# Designing a minibinder for an alpha/beta hydrolase family protein

The target is an alpha/beta hydrolase family protein from Alphaproteobacteria.

Target sequence: MQHLVVGDIHGFPETFVELLDAGSFQRHGLQLADLSGRPDLRGDALHDHLFNQDGMRHAIRALREIDGRGCLGIGFSAGGTALWNAVREGLELQALICVSSTRLRFETCPLDIPTMVFWGELDPYRPTESWNNAVPQCWKIYAGKQHDFYRLDALTVRSPLRSDIAAFVEGRGPFE

Starting binder sequence: DLEAFFRRNFPLISPEAREQLQQIFRIIRRAERRLRRAGDGPANRQYRRLLRQLIRALRNRARRIIRDELRAAAN

Predicted complex (target, then binder):
Amino acid sequence: MQHLVVGDIHGFPETFVELLDAGSFQRHGLQLADLSGRPDLRGDALHDHLFNQDGMRHAIRALREIDGRGCLGIGFSAGGTALWNAVREGLELQALICVSSTRLRFETCPLDIPTMVFWGELDPYRPTESWNNAVPQCWKIYAGKQHDFYRLDALTVRSPLRSDIAAFVEGRGPFE
Amino acid sequence: DLEAFFRRNFPLISPEAREQLQQIFRIIRRAERRLRRAGDGPANRQYRRLLRQLIRALRNRARRIIRDELRAAAN
């Protein structure tokens, strides 16, 4: 299964390539800044462009132009928000994984594709238990982890996130 | 059949839960259609497992919602 991976507002760390496929969409780039139409922006400036201006709309539109059939989507933080909304608007993926995509707390409807979401326990903006039980297909919260835990966990070969993504992709059902 | 059971008990289920359940059953029907359309070859084996996982998870969620609603209505 080929991967379509969208990073956060700080871009792809080099370690994402080693742990997760970088994806197959080289023409459009997998950097959120590129998708947003502002490849020059990073960090807080990119966040402002995405959520207070038209940047997220541009990113969703760009993602919809990609042929995602046969792909696993993997989005980190704002990148997961972009992928989720692109799927709602017609992007065809085989499955979607969102990691620390805290803006999904405002979504009210499940997606109609296999979907898993991951949270750090200590992320102040992670969704409620009620949201997790209603919207995503399945979910996992990592004890003691912060919002950006996936950046640190990508540095280890025994990452629980890597293992749990692999289990989901193999279709073994909800995590035990 | 779980959707038929939902329809038989519709008056006992709150408006909010009705909307949730109708949405869940729409998603289950779409996933079942995709499963039927996916070929049985090795290239689709993982995709078919993922679709079955989605359907099972949503059926379990629907059962829980219906059970909780009927218990509330009995009080």

Every structure and binding outcome described here is a computed prediction, not an experimental measurement.

## Helix 2 and the target's loops

The first variant carries Gln20→Val in the binder's helix 2, and it ranks far below the starting design. Gln20 only grazes target Ala134, yet with valine the binder has no reliably predicted placement. So light a contact does not explain so large a drop. The starting sequence remains the working design, the one on which further mutations are made.

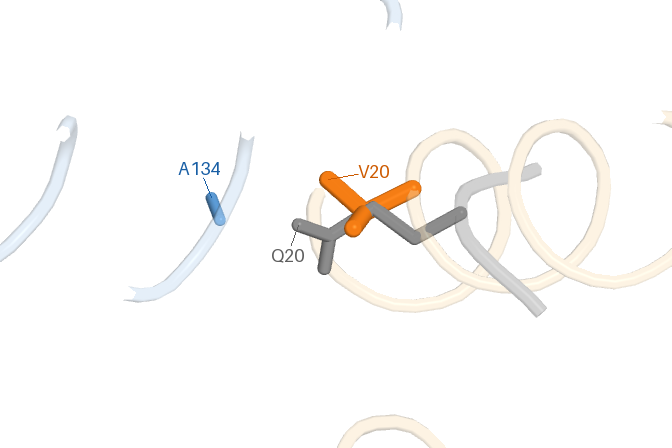
Gln20→Val beside target Ala134, with the old side chain in gray, the new one in orange and target residues in blue. These views use one predicted model apiece and draw its polar contacts as dashes; only those that persist from model to model count as bonds in the text.

Arg34→Tyr in helix 2, paired with Arg61→Leu in helix 3, gives a much poorer predicted binder. Arg34 forms a salt bridge with target Asp112 and hydrogen-bonds to its backbone. Arg61 hydrogen-bonds to the backbone of target Asn133, Ala134, Pro136 and Gln137. Neither replacement has arginine's charge or its several hydrogen-bond donors, and no convincing complex emerges. Either mutation could be responsible, and both are dropped.

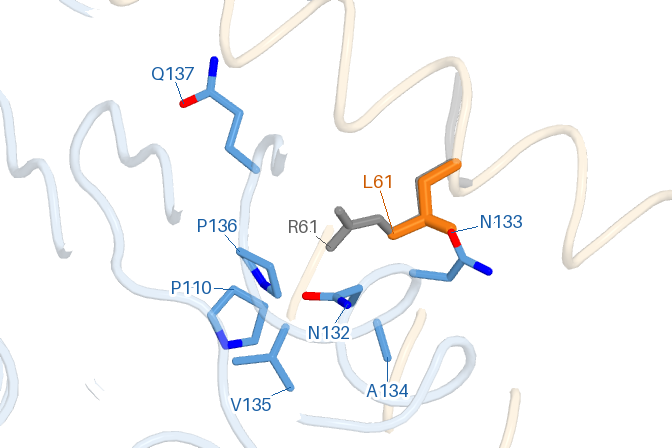
Arg61→Leu, overlaid on the working design's pose, near target Asn133, Ala134, Pro136 and Gln137.

Gln53→Thr, in helix 3, is predicted to be severely damaging. Glutamine rests against target Gly173 and hydrogen-bonds to its backbone, whereas the threonine variant finds no dependable binding position. Threonine is shorter and branches next to the backbone, so it probably cannot reach this loop near the target's C-terminus.

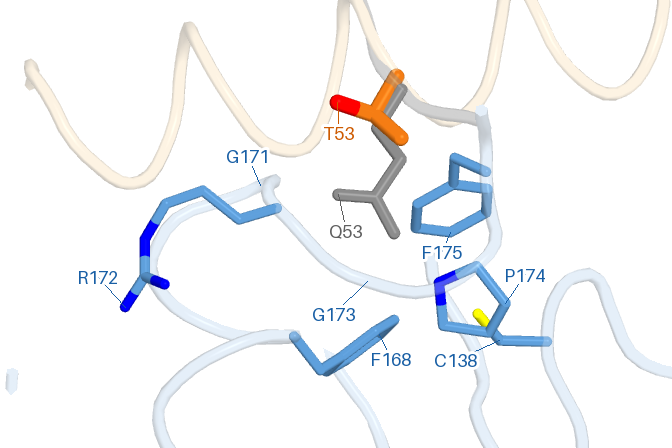
Gln53→Thr with target Cys138, Phe168 and the stretch from Gly171 to Phe175.

With Arg34→Ile alone, the binder scores far below the working design. Isoleucine can supply neither the salt bridge nor the backbone hydrogen bond to target Asp112, and the docking becomes uncertain. Because Arg61 is untouched this time, the variant shows that replacing Arg34 can be enough to upset the predicted complex.

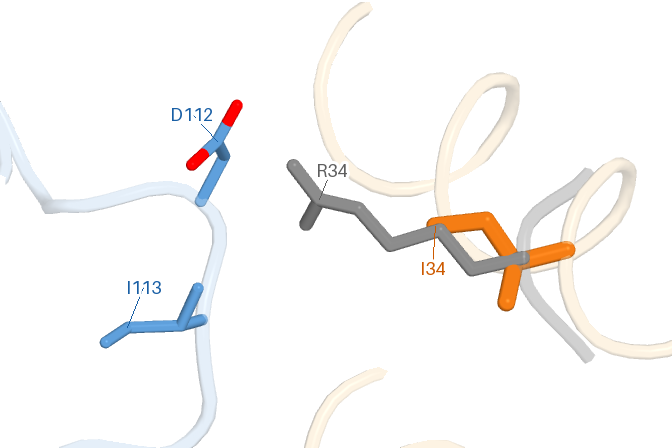
Arg34→Ile, overlaid on the working design's pose, beside target Asp112 and Ile113.

## Helix 3 around target Pro114 and Gln137

The helix 3 pair Leu51→Pro and Arg56→Glu ranks lower and is not kept. Proline still touches target Pro114, as leucine does, and neither residue at position 56 holds a steady contact. Elsewhere, binder Arg34 loses its backbone hydrogen bond to target Asp112 and Gln46 stops packing on target Met1 and Val169, although some new contacts appear. Proline may distort the helix, but its effect cannot be separated from that of the charge reversal.

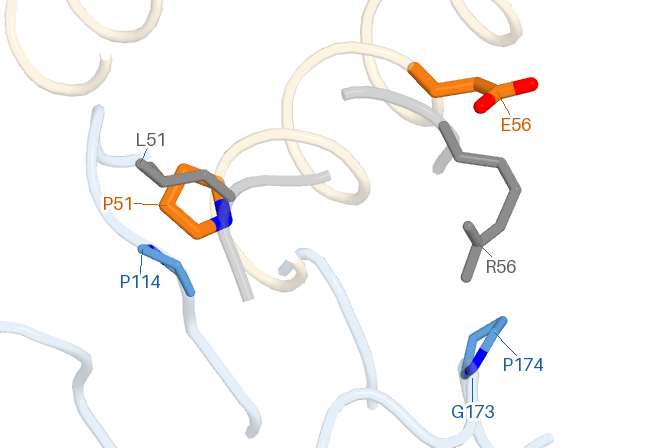
Leu51→Pro and Arg56→Glu with target Pro114, Gly173 and Pro174.

Leu54→Asn makes a far poorer predicted binder. Leucine lies against target Ile113, Pro114 and Gln137, and with asparagine no trustworthy arrangement is found. A plausible reading is that asparagine gives up leucine's nonpolar surface while holding its amide too close to the helix to make compensating hydrogen bonds.

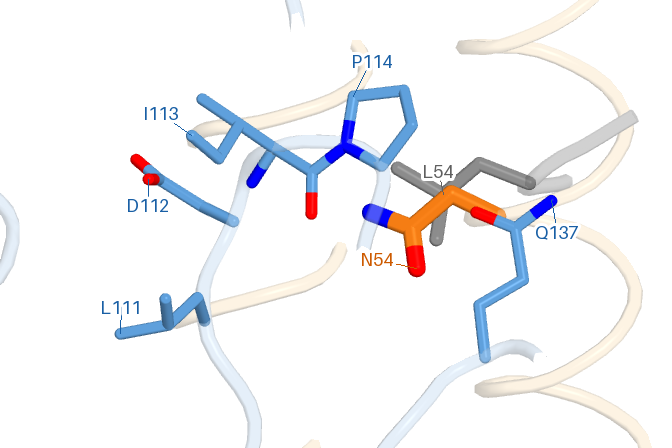
Leu54→Asn among target Leu111, Asp112, Ile113, Pro114 and Gln137.

One helical turn away, Leu50→Phe also ranks far lower. Leucine nestles against target Pro114 and Phe168, while the phenylalanine variant cannot be placed with confidence. Both side chains are hydrophobic, so the likely problem is shape: a broad, rigid ring may not fit the space that leucine fills.

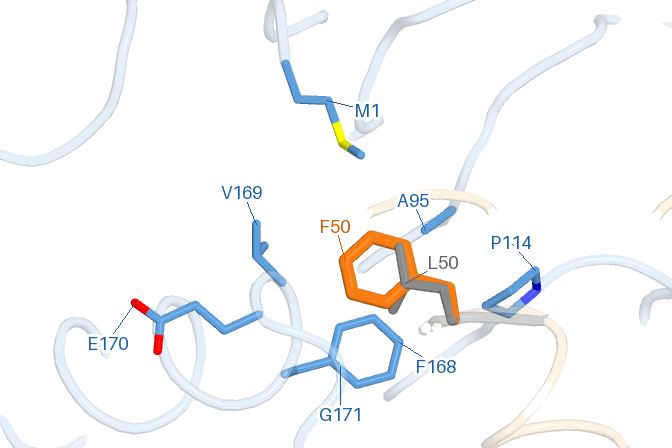
Leu50→Phe, overlaid on the working design's pose, near target Met1, Ala95, Pro114, Phe168 and Val169.

Ala57→Thr scores far above the working design. Alanine scarcely reaches target Gln137, whereas threonine packs against it. The added methyl and hydroxyl groups seem to fill a small gap beside a polar partner, though one closer contact is a modest explanation for so large a gain. Thr57 becomes part of the working design.

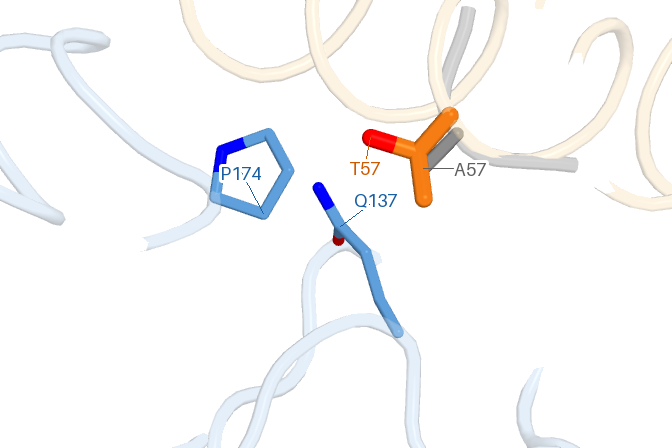
Ala57→Thr with target Gln137 and Pro174.

Together, Arg49→Lys and Leu54→Gln are predicted to be advantageous, and both are carried forward. Lysine keeps arginine's salt bridge to target Glu170 and also packs against that residue. Glutamine retains leucine's contacts with target Pro114 and Gln137 and adds hydrogen bonds to the backbone of target Asp112 and Ile113. Binder Leu50 also gains contact with target Met1.

Glutamine is one methylene longer than asparagine, which may let its amide reach a backbone that Asn54 could not. Still, neither mutation is tested alone, so the credit belongs to the pair.

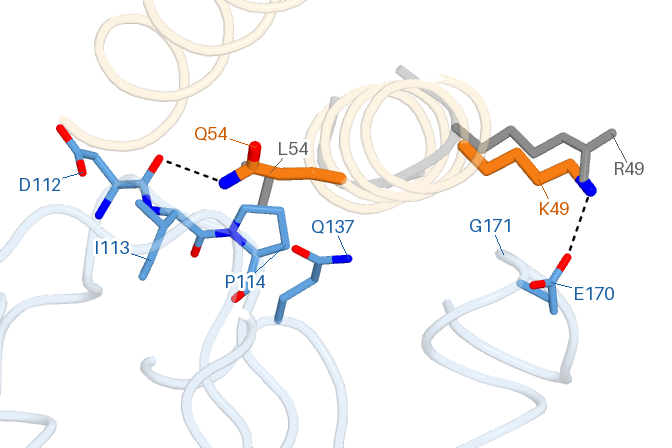
Leu54→Gln and Arg49→Lys with target Asp112, Ile113, Pro114, Gln137 and Glu170.

Combining Leu50→Ser with Arg64→Gln sends the binder much lower in rank and leaves its position unresolved. Leu50 now contacts target Met1, Pro114, Phe168 and Val169, a nonpolar patch that a small, polar serine would leave largely uncovered. Arg64 only brushes target Glu176. The lost leucine is therefore the likelier cause, although this variant does not isolate it.

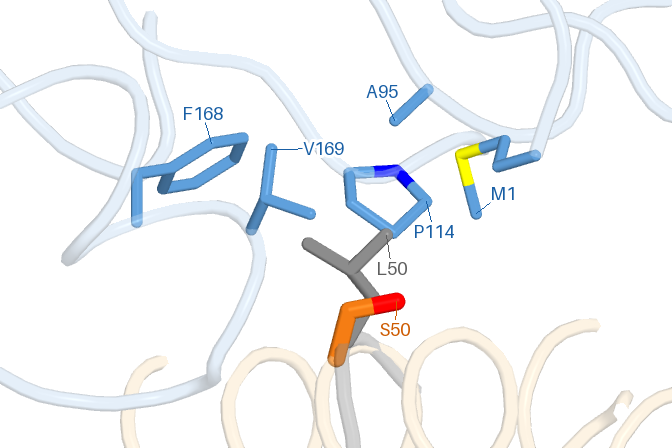
Leu50→Ser, overlaid on the working design's pose, with target Met1, Ala95, Pro114, Phe168 and Val169.

## Helix 3 and the target's C-terminal region

Gln53→Phe yields a better predicted binder and joins the working design. At this stage glutamine touches target Gly171 and Phe175. The ring spreads across target Cys138, Phe168, Gly171, Arg172, Gly173 and Glu176. Glycines leave their backbone exposed, which can suit a flat aromatic side chain, and the result fits the idea that threonine lacked reach here.

Neighboring binder residues adjust too. Gln54 packs on target Ile113, and Arg56 gains a hydrogen bond to the backbone of target Gly171 and a salt bridge to Glu176, while Thr57 no longer packs on target Gln137.

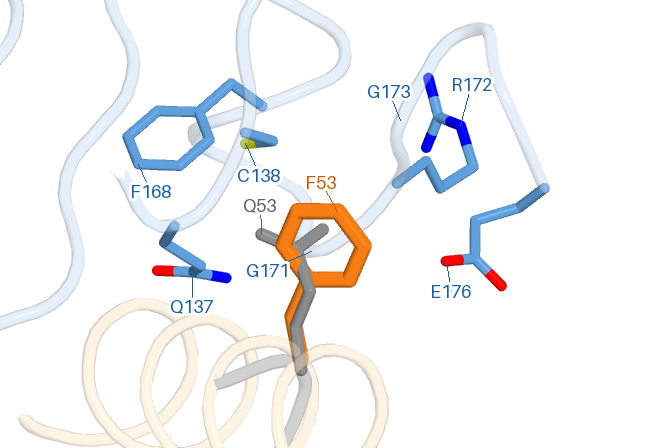
Gln53→Phe with target Cys138, Phe168, Gly171, Arg172, Gly173 and Glu176.

Arg56→Tyr is predicted to be tolerated, ranking about level with the working design, which stays as it is. Tyrosine gives up both of arginine's new polar contacts and only skims target Glu176. Binder Phe53 also loses touch with that glutamate. Evidently a salt bridge can appear in a model without adding much to predicted binding.

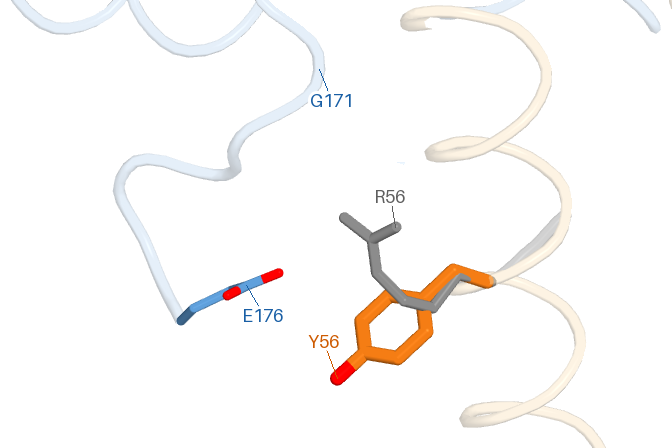
Arg56→Tyr near target Gly171 and Glu176.

The double mutant Gln46→Leu and Gln54→Ile scores far lower, with no credible docked structure. Gln46, in helix 3, packs on target Met1 and Val169 and hydrogen-bonds to Glu170, while Gln54 bonds to the backbone of target Asp112 and Ile113. Neither new side chain can form hydrogen bonds. Since leucine served at position 54 in earlier designs, isoleucine's branching or the change at 46 may matter more than hydrophobicity at 54.

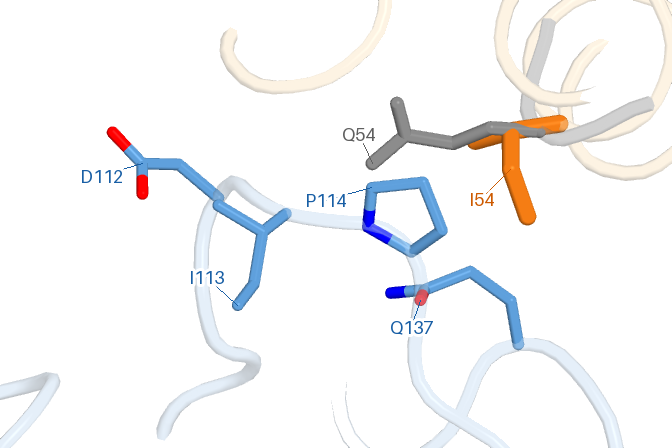
Gln54→Ile beside target Asp112, Ile113, Pro114 and Gln137.

Arg56→Val leaves the rank essentially unchanged and is not adopted. Valine makes no lasting contact, so the bonds to target Gly171 and Glu176 disappear, and binder Phe53 loses its packing on target Cys138 and Glu176. With arginine, tyrosine and valine all faring alike, position 56 appears to contribute little.

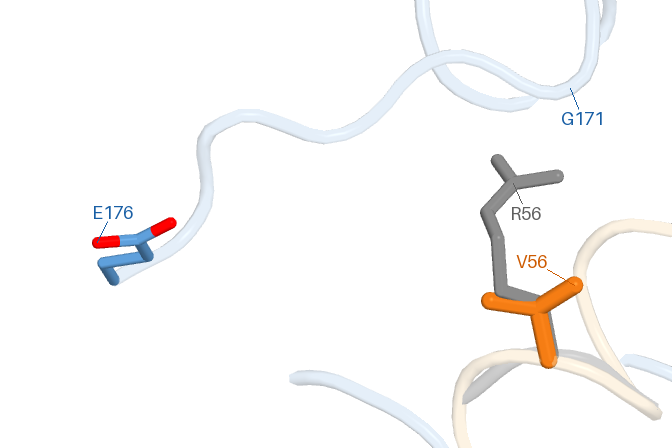
Arg56→Val near target Gly171 and Glu176.

Gln46→Arg with Lys49→Tyr is predicted to be strongly damaging. Arg46 packs on target Phe25, Glu170 and Gly171 and hydrogen-bonds to the backbone of Val169, in place of glutamine's contacts. Tyr49 trades the salt bridge to target Glu170 for packing along Gly171 to Pro174 and a backbone hydrogen bond to Gly173.

Meanwhile, binder Leu50 loses target Met1, Ala95 and Val169. The larger pair may shift the helix off that nonpolar patch, a cost the new contacts apparently do not repay.

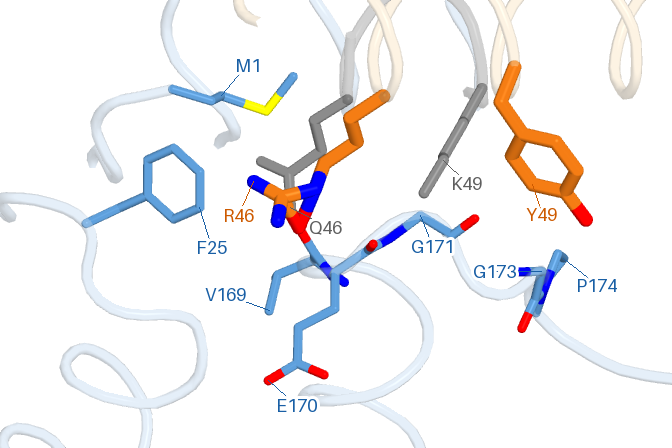
Gln46→Arg and Lys49→Tyr with target Met1, Phe25, Val169, Glu170, Gly171, Gly173 and Pro174.

After Thr57→His, the binder ranks far lower. Threonine hydrogen-bonds to target Gln137 in the working design, whereas histidine lies against target Phe175. Binder Leu51, Phe53 and Gln54 lose their packing on target Pro114, Glu176 and Ile113, respectively. The ring is probably too bulky for a site where threonine improved on alanine, and so disturbs its neighbors.

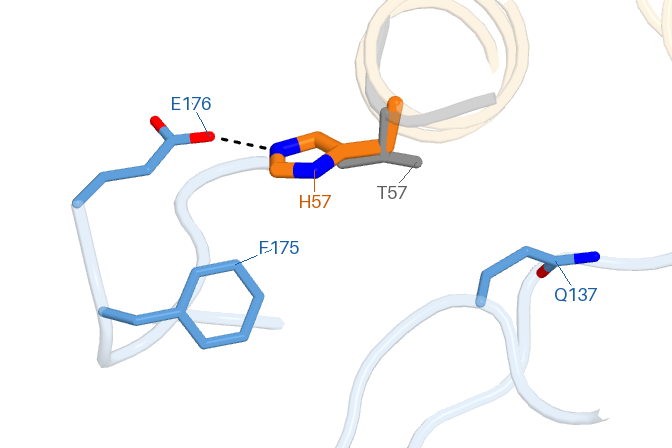
Thr57→His with target Gln137, Phe175 and Glu176.

## Target Pro114, Asp112 and their neighbors

Leu50→Met and Leu51→Phe together produce a much poorer predicted binder. Methionine keeps most of leucine's partners and adds target Gln94, but loses target Phe168. Phe51 touches target Pro114 just as Leu51 does, and binder Gln54 stops packing on target Ile113. These modest changes do not fully explain the drop, and either mutation may contribute to a poorer fit.

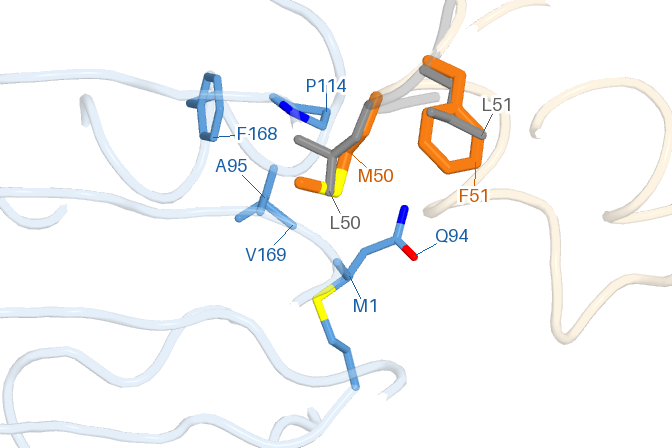
Leu50→Met and Leu51→Phe with target Met1, Gln94, Ala95, Pro114, Phe168 and Val169.

In helix 2, Arg30→Phe plus Arg34→Met scores far below the working design, and no well-supported complex is predicted. Both arginines form salt bridges with target Asp112, and Arg34 also bonds to its backbone. The nonpolar replacements would leave that negative charge without either partner. This agrees with the Arg34→Ile result, but leaves the separate importance of Arg30 unknown.

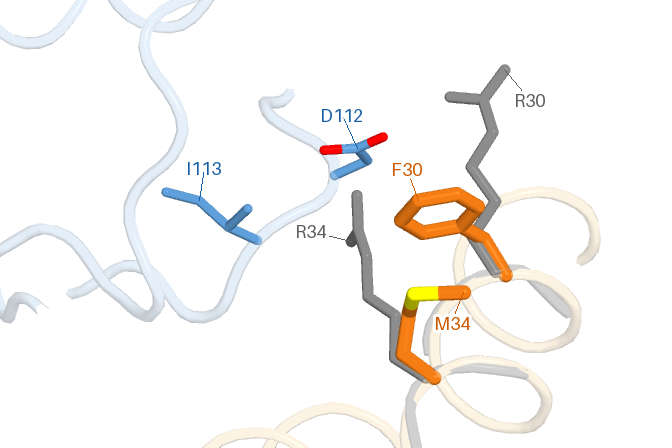
Arg30→Phe and Arg34→Met, overlaid on the working design's pose, beside target Asp112 and Ile113.

## The whole interface

The best design overall carries Arg49→Lys, Gln53→Phe, Leu54→Gln and Ala57→Thr, all in helix 3. It ranks far above the starting design, and its interface is predicted with confidence.

Final binder sequence: DLEAFFRRNFPLISPEAREQLQQIFRIIRRAERRLRRAGDGPANRQYRKLLRFQIRTLRNRARRIIRDELRAAAN

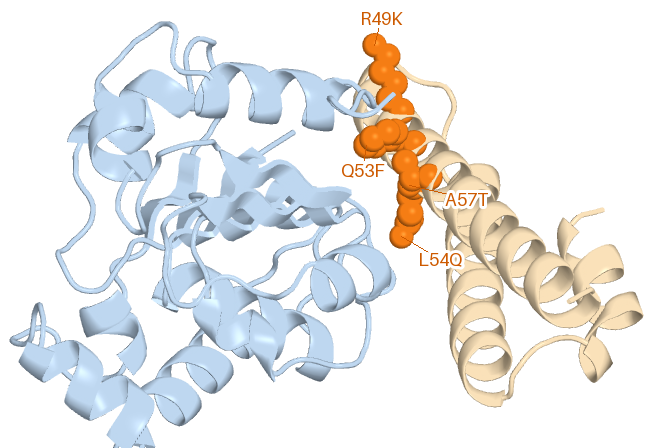
The final complex, with the target in pale blue, the binder in pale orange and the side chains that differ from the start as orange spheres.

The predictions favor a closely fitted helix 3. They prefer leucine at position 50, on the patch formed by target Met1, Ala95, Pro114, Phe168 and Val169, with Leu51 alongside. Position 53 suits an aromatic ring against target Phe168 and the Gly171 to Gly173 loop, and position 57 suits a compact, polar threonine beside target Gln137. Gln54, reaching the backbone of target Asp112 and Ile113, is favored in combination with Lys49 at target Glu170.

Around this center, the predictions favor keeping the polar contacts. Arg34 at target Asp112 has the clearest support. Arg30 at the same aspartate, Gln46 at target Glu170 and Arg61 along the backbone of the target's Asn133 to Gln137 stretch are also worth retaining, though each was changed only alongside another residue. Position 56 accepts quite different side chains.

The predictions disfavor uncharged replacements for Arg34, rings at 50 or 57, threonine at 53, asparagine at 54 and valine at 20, and they suggest caution with proline inside helix 3. Added bulk appears to help only where the target has room for it and the neighboring contacts largely survive.